Variants of an antibody Fv against a TerB family protein

The target is a TerB family tellurite resistance protein from Oscillatoriales: MLWSEQNKPNVTINQMVNRVITSGKLSRREHLQLTSAILCGKNITDEEQHQINQIFDFLQIRKIKLVDDNYYS

The starting antibody Fv is: VH: EVQLVQSGAEVKKPGSSVKVSCKASGGTATYYFYSWVRQAPGQGLEWMGGILNVGGLTNYAQKFQGRVTITADESTSTAYMELSSLRSEDTAVYYCARDQYEGGQFGAASWGQGTLVTVSS VL: NFMLTQPHSVSESPGKTVTISCTRSSGSITDDNVYWYQQRPGSAPTTVIYRDSNRPSGVPDRFSGSIDSSSNSASLTISGLKTEDEADYYCQSLDLSTFNFVFGGGTKLTVL

Structure prediction before any mutation:
Amino acid sequence: MLWSEQNKPNVTINQMVNRVITSGKLSRREHLQLTSAILCGKNITDEEQHQINQIFDFLQIRKIKLVDDNYYS
Amino acid sequence: EVQLVQSGAEVKKPGSSVKVSCKASGGTATYYFYSWVRQAPGQGLEWMGGILNVGGLTNYAQKFQGRVTITADESTSTAYMELSSLRSEDTAVYYCARDQYEGGQFGAASWGQGTLVTVSS
Amino acid sequence: NFMLTQPHSVSESPGKTVTISCTRSSGSITDDNVYWYQQRPGSAPTTVIYRDSNRPSGVPDRFSGSIDSSSNSASLTISGLKTEDEADYYCQSLDLSTFNFVFGGGTKLTVL
């Protein structure tokens, strides 16, 4: 089973990024999804790349905090 | 261009651990992914795991899960790979490779020179 | 998980063209970027193709990479073979379902 089928987000990259920026929290699963999208590089738009770059910048400056996958459970 | 220089060869006993370093110089990228890849004598390349510097995201090949730890120290531009519970079949050359994220994409990896780890009684 | 299968060896004469295949066992070759590495005897690998078909600075344009979705394979093509091209060549892709890098078994290129 391929990444794109197993790991399809239930929400768009745009929706995930907007929620993460608002909450200030990024889960390990979400971090892996964003990193995988950039490393794969296929079928992501320039806007999506920019949004992922924003998340990486915010992680670097600690404006977003990494949390456990079960944080919201 | 990024240059990667690895620590020197090591001779280890079974059951011990080894920690190999990989120092990067050059380059201007803010985001980069280190991979550790090994090659047993006469064999192909085998991916062990990697680390993204942003957030310290690590992932390991299942074969090495529980025995390998990969870290990076951004203040010294150095990545590390530690392999524990060494066995004779861990005798290999260990390579680091680093991909830089520039212009919205990861590009060509740079490779270190390799570190021979010999595990023998 | 998928595997990448390469021929064990290929040979060809100087000045000629060789193609090295890299066939993906499950899922589509187009799902993930393919990378090619050259490893001369006793040396570390170096990248000759990244993201399917791009050449790093310093890699001659006689090296090219391509994708064939119908055969579910990637190819490295080396034209104008030189004796210095004699090396092992590895393809590599990313298994995004596990976030694991997958290497092909390698191909020994002999330049006769």

The site is largely helical. Target Leu32, Thr35, Ile38, Leu39, Phe56 and Leu59 offer nonpolar surface, accompanied by polar groups from Arg28, His31, Gln49, Asn53, Asp57, Gln60 and the loop residue Lys42. Binder residues are labelled heavy or light and numbered sequentially along each chain. All structures and effects on binding are computed rather than measured, and reflect how a structure prediction model judges the interface.

In the first step, heavy V54S is predicted to bind worse than the starting design, which remains the incumbent. Heavy Val54 in CDR-H2 rests against target Phe56, Leu59 and Gln60. Serine still touches Phe56 and adds a hydrogen bond to its backbone, but loses Leu59 and Gln60. The new bond apparently does not repay the lost packing.

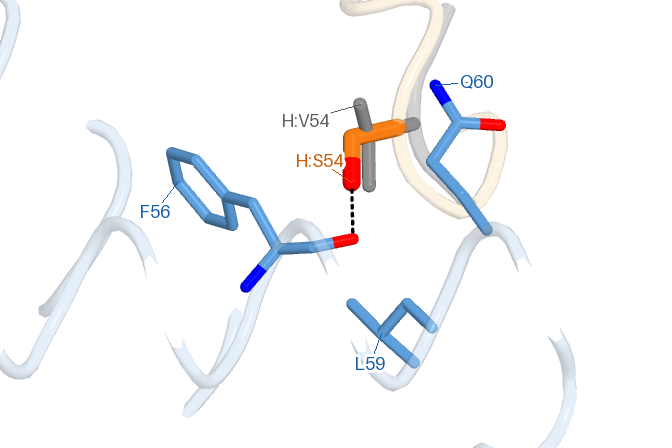
Heavy V54S, with the old side chain gray, the new one orange, and target Phe56, Leu59 and Gln60 blue. In every panel, a dashed line is a polar contact in that particular model; some don't hold up in repeat predictions, and the text doesn't count them.

Light D52Q is disfavored by the calculation. The aspartate in CDR-L2 forms a salt bridge with target Lys42, whereas neutral glutamine finds no lasting partner. Light Asn33 gains a hydrogen bond to the target Leu39 backbone, but the charge pair seems to be worth more.

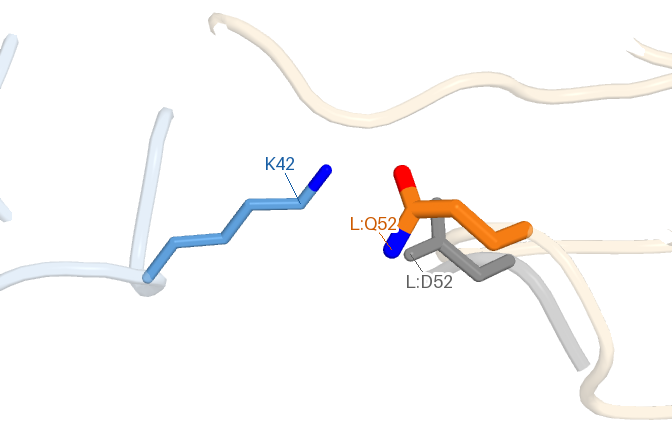
Light D52Q beside target Lys42.

Heavy G55L is predicted to bind much worse. This CDR-H2 glycine only grazes target His31 and Leu66, and with leucine the complex cannot be modelled reliably. There may be no room for a side chain, or the loop may need a backbone shape that glycine adopts most easily.

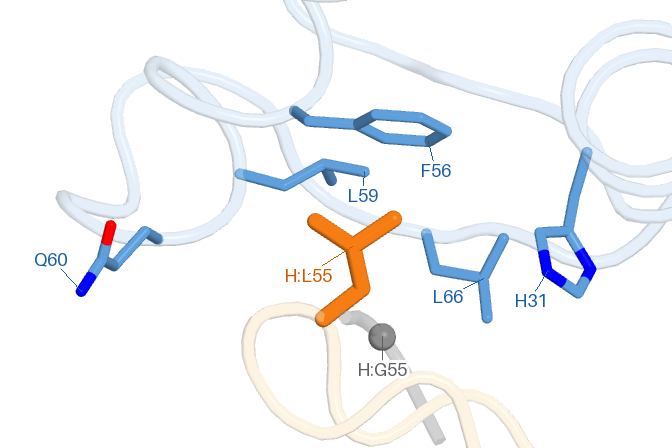
Heavy G55L with target His31, Phe56, Leu59, Gln60 and Leu66.

Light D32E leaves predicted binding about the same and is not kept. In CDR-L1, a hydrogen bond from the aspartate's backbone to target Lys42 gives way to one from glutamate to the target Gly41 backbone. Elsewhere, packing gained by the heavy chain may offset packing lost by CDR-L3.

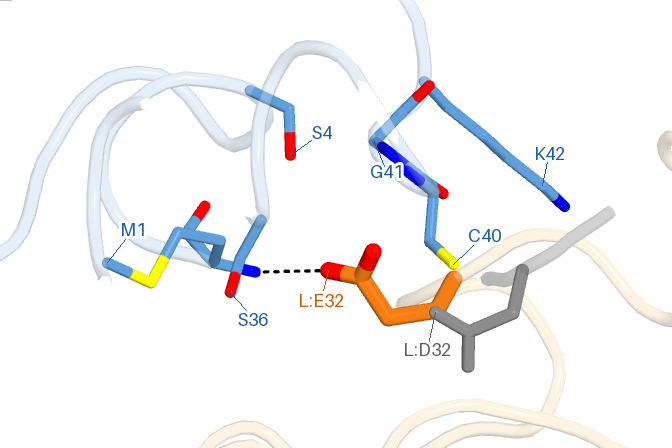
Light D32E near target Cys40, Gly41 and Lys42.

The calculation is similarly indifferent to light T30D, so the incumbent stands. Threonine bonds to target Lys42 through its backbone, while aspartate only brushes that residue. Placing a negative charge near the lysine does not produce a salt bridge here.

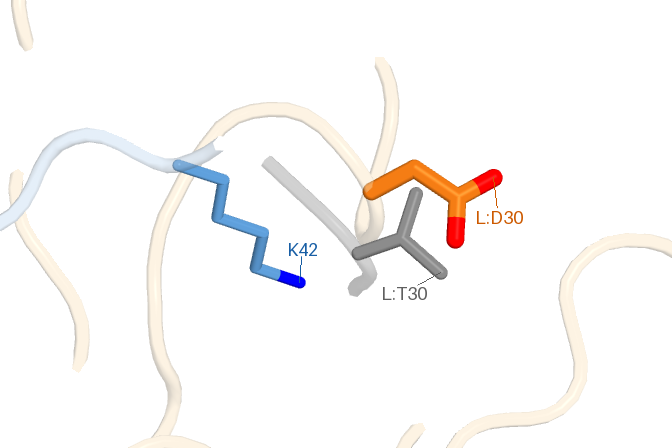
Light T30D next to target Lys42.

Heavy L52F is predicted to bind much better and becomes the incumbent. Leucine in CDR-H2 touches target Thr35, and phenylalanine keeps that contact while reaching target Phe56. The larger ring plausibly fills nonpolar space between the two. Hydrogen bonds also appear from the heavy Thr30 backbone to target Gln60, and from heavy Tyr101 and the heavy Gly104 backbone to target Gln49, although heavy Tyr31 loses its bond to the target Asp57 backbone.

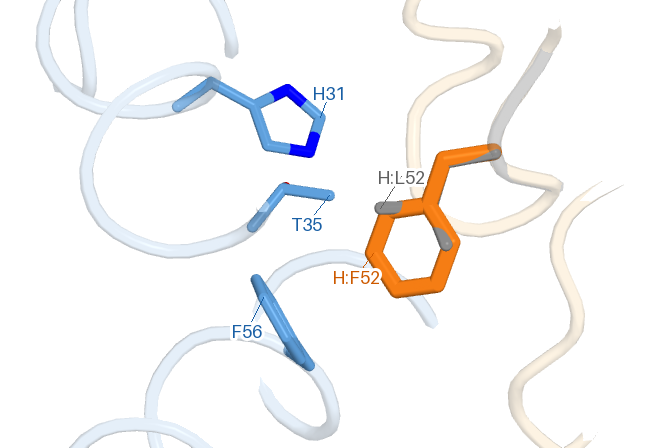
Heavy L52F with target His31, Thr35 and Phe56.

On this new background, heavy F106I is strongly disfavored by the calculation. The CDR-H3 phenylalanine covers target Ile38 and Leu39, but isoleucine reaches only Leu39. Heavy Tyr101 also loses its hold on target Asn53, suggesting that the ring at heavy position 106 helps seat the rest of the loop.

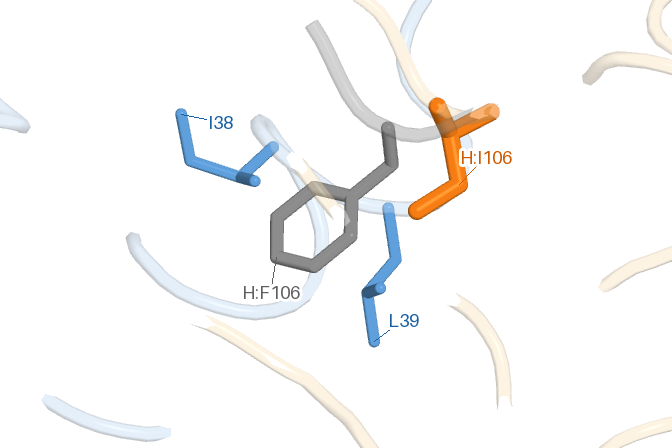
Heavy F106I against target Ile38 and Leu39.

The next step pairs heavy N53T with heavy Y101F and is predicted to bind much worse. In the incumbent, heavy Asn53 hardly meets target Gln60, while heavy Tyr101 lies against target Ile38 and Asn53 and hydrogen-bonds to target Gln49 and Asn53. The variant yields no dependable structure. Loss of the tyrosine hydroxyl is a plausible cause, but it cannot be separated from the CDR-H2 mutation.

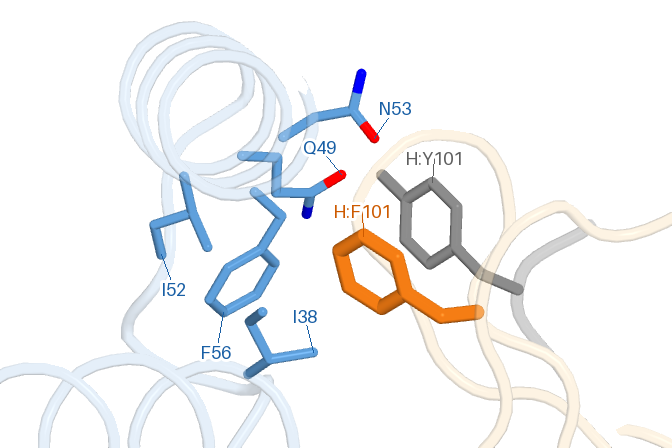
Heavy Y101F with target Ile38, Gln49, Asn53 and Phe56.

Heavy Y31K is predicted to bind about as well as the incumbent and is not carried forward. The CDR-H1 tyrosine lies along target Asn53, Phe56 and Gln60, with hydrogen bonds to Asp57 and the Asn53 backbone. Lysine still packs against target Phe56 and Gln60, forms a salt bridge with Asp57 and bonds to Gln60. Its long carbon chain and charged tip seem to do comparable work.

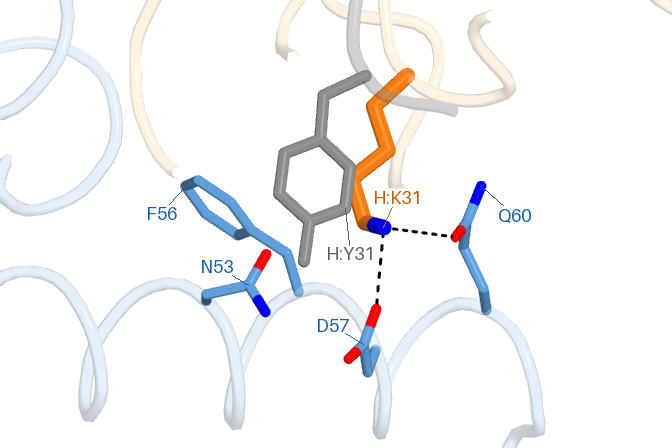
Heavy Y31K alongside target Asn53, Phe56, Asp57 and Gln60.

At the same position, heavy Y31A is disfavored by the calculation. Alanine gives up the tyrosine's packing and hydrogen bonds, leaving a faint contact with target Gln60. Together with the lysine result, this suggests that reach matters more here than aromaticity.

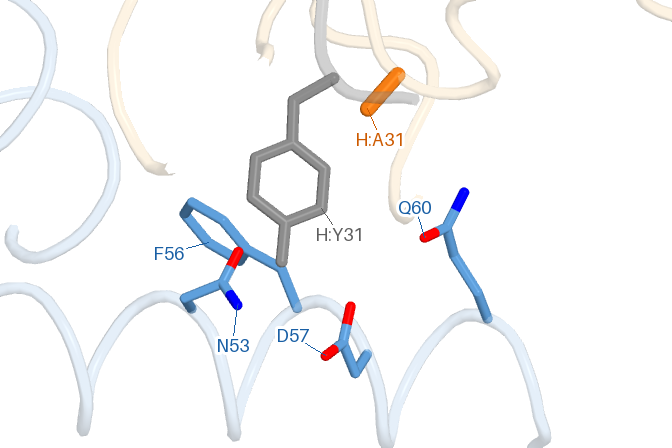
Heavy Y31A with target Asn53, Phe56, Asp57 and Gln60.

Combining heavy V54G with light D32N gives much worse predicted binding. Glycine retains the backbone hydrogen bond to target His31 but none of the valine's packing against target Phe56, Leu59 and Gln60. Light Asn32 bonds through its backbone to target Lys42, which the incumbent's aspartate only skims. The missing valine is the likelier cause given heavy V54S, although this step does not isolate it.

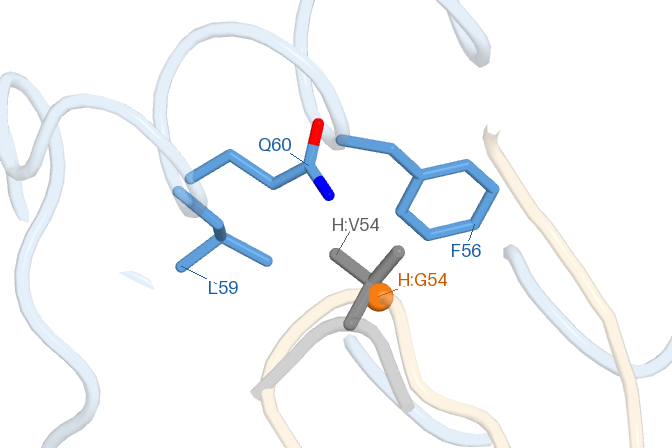
Heavy V54G facing target Phe56, Leu59 and Gln60.

Heavy Y31T together with heavy Y101N is predicted to bind worse. Threonine holds none of the CDR-H1 tyrosine's contacts. Asparagine in CDR-H3 keeps a hydrogen bond to target Asn53 but loses target Ile38 and Gln49. Both mutations shorten an interface side chain, and either could contribute.

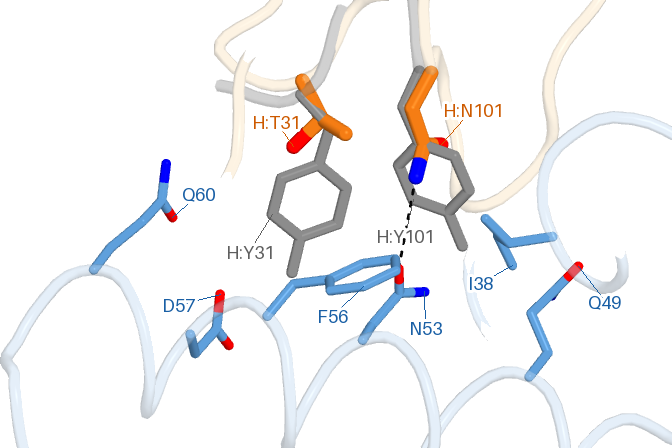
Heavy Y31T and Y101N with target Ile38, Gln49, Asn53, Phe56, Asp57 and Gln60.

The calculation disfavors light F99A. Phenylalanine in CDR-L3 spans target Leu32, Gln33 and Ser36, whereas alanine touches only Leu32. Heavy-chain hydrogen bonds to target Arg28, Gln49 and Gln60 are also lost. A methyl group is probably too small to cover this stretch of helix.

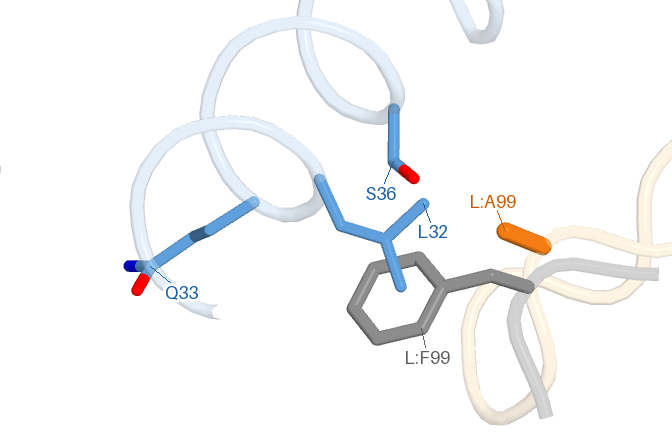
Light F99A beside target Leu32, Gln33 and Ser36.

Heavy Y31K combined with light T30G makes little difference to predicted binding, and neither is kept. Lysine again replaces the tyrosine's hydrogen bond to target Asp57 with a salt bridge. Glycine bonds through its backbone to target Lys42, which the incumbent's threonine scarcely contacts, so that interaction appears to need no side chain.

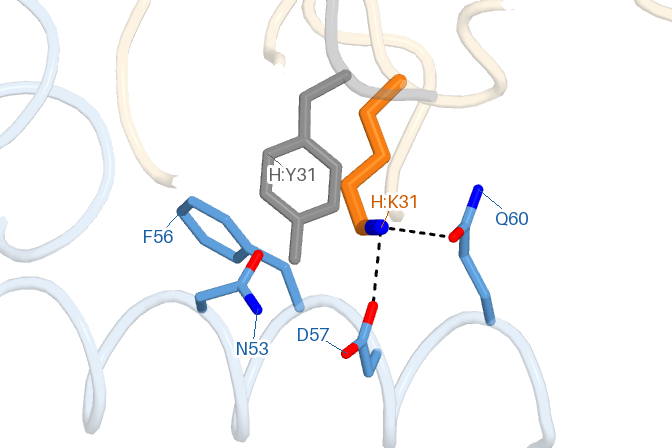
Heavy Y31K near target Asn53, Phe56, Asp57 and Gln60.

Heavy Q100D is favored by the calculation and joins heavy L52F in the incumbent. Neither glutamine nor aspartate at this CDR-H3 position makes a persistent contact with the target. Elsewhere, light Leu96 replaces light Leu94 against target Ser36, and light Asn33 stops packing against target Lys42. These contacts do not explain the gain.

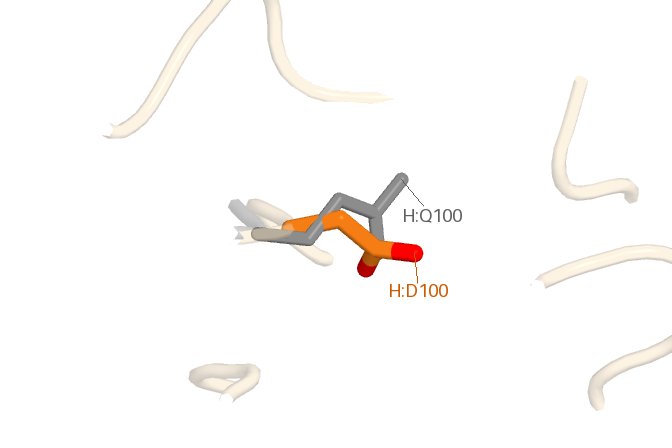
Heavy Q100D, with no target residue close enough to draw.

Heavy V54Y is predicted to bind much worse. Valine sits against target Phe56, Leu59 and Gln60, and the tyrosine variant cannot be placed with confidence. Since serine, glycine and tyrosine all appear in disfavored variants, the space seems suited to a compact nonpolar side chain.

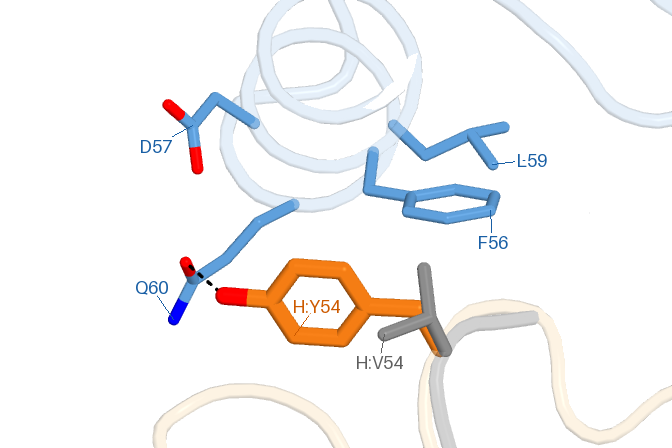
Heavy V54Y with target Phe56, Asp57, Leu59 and Gln60.

Heavy L57H with light F99W is strongly disfavored by the calculation. In the incumbent, heavy Leu57 contacts target Arg28, His31, Leu32 and Thr35, and light Phe99 contacts target Leu32, Ser36 and Leu39. The variant's binding mode is uncertain. A more polar histidine, a bulkier tryptophan or both could disrupt packing along this helix.

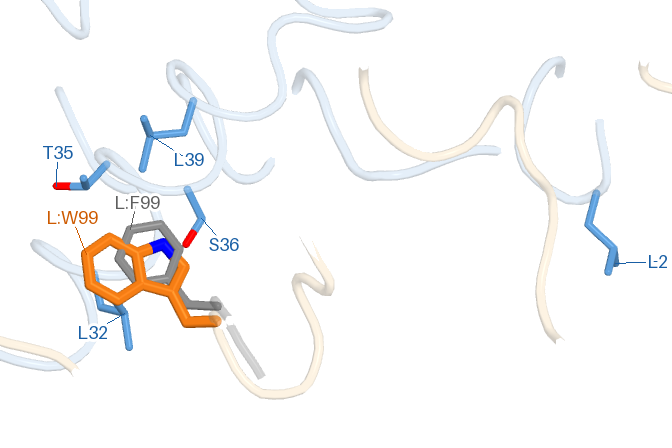
Light F99W near target Leu32, Thr35, Ser36 and Leu39.

Light L96S with light F99L is predicted to bind better, and both mutations are kept. Light Ser96 preserves the contact with target Cys40 and trades packing against target Ser36 for a hydrogen bond from its own backbone. Light Leu99 retains the phenylalanine's contacts with target Leu32, Ser36 and Leu39 and adds Thr35. The smaller pair may let CDR-L3 settle more closely, but neither mutation can be credited alone.

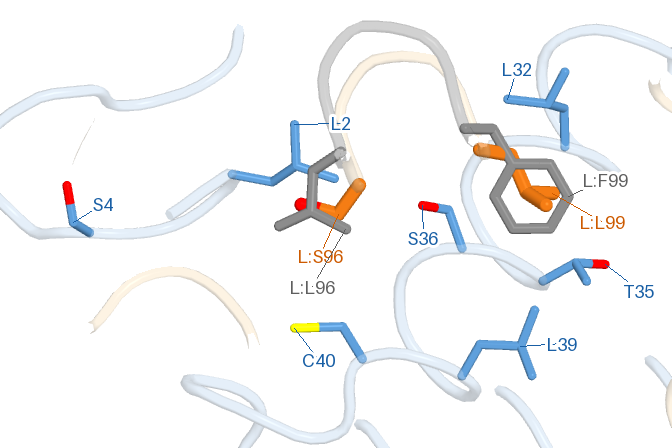
Light L96S and F99L with target Leu32, Thr35, Ser36, Leu39 and Cys40.

The best design of the series carries heavy L52F, heavy Q100D, light L96S and light F99L, and is predicted to bind much better than the start, with a confidently modelled interface. Its sequence is: VH: EVQLVQSGAEVKKPGSSVKVSCKASGGTATYYFYSWVRQAPGQGLEWMGGIFNVGGLTNYAQKFQGRVTITADESTSTAYMELSSLRSEDTAVYYCARDDYEGGQFGAASWGQGTLVTVSS VL: NFMLTQPHSVSESPGKTVTISCTRSSGSITDDNVYWYQQRPGSAPTTVIYRDSNRPSGVPDRFSGSIDSSSNSASLTISGLKTEDEADYYCQSLDSSTLNFVFGGGTKLTVL

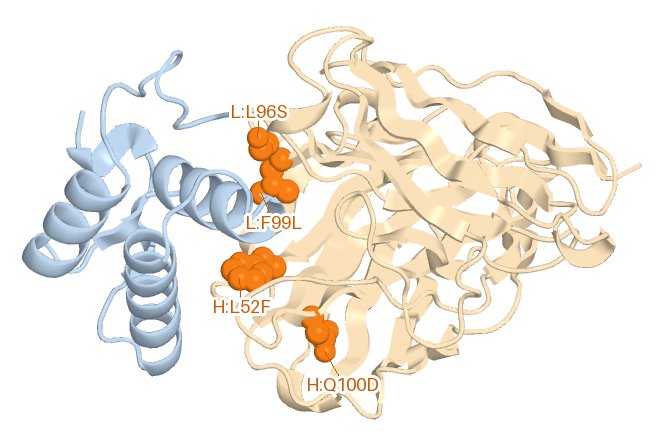
The final complex, with the target pale blue, the binder pale orange and side chains that differ from the start as orange spheres.

Against this target, the predictions favor closely fitted nonpolar packing on the helices. They prefer an aromatic ring at heavy 52 spanning target Thr35 and Phe56, a compact valine at heavy 54, glycine at heavy 55, and phenylalanine at heavy 106 over target Ile38 and Leu39. Heavy Leu57 and a sizeable nonpolar residue at light 99 cover the surface around target Leu32, with light Leu99 plus Ser96 the best pairing tried. Aspartate is favored at heavy 100 without a direct contact.

Among polar interactions, the favored designs keep light Asp52 paired with target Lys42 and heavy Tyr101 bonded to target Gln49 and Asn53. Heavy 31 does best with a long, polar-tipped side chain, tyrosine or lysine, that reaches target Phe56 and Asp57. Acidic substitutions at light 30 and 32 change little. The predictions argue against removing the charge at light 52, adding bulk at heavy 54 or 55, shrinking heavy 31, 54 or 106, and cutting light 99 back to alanine.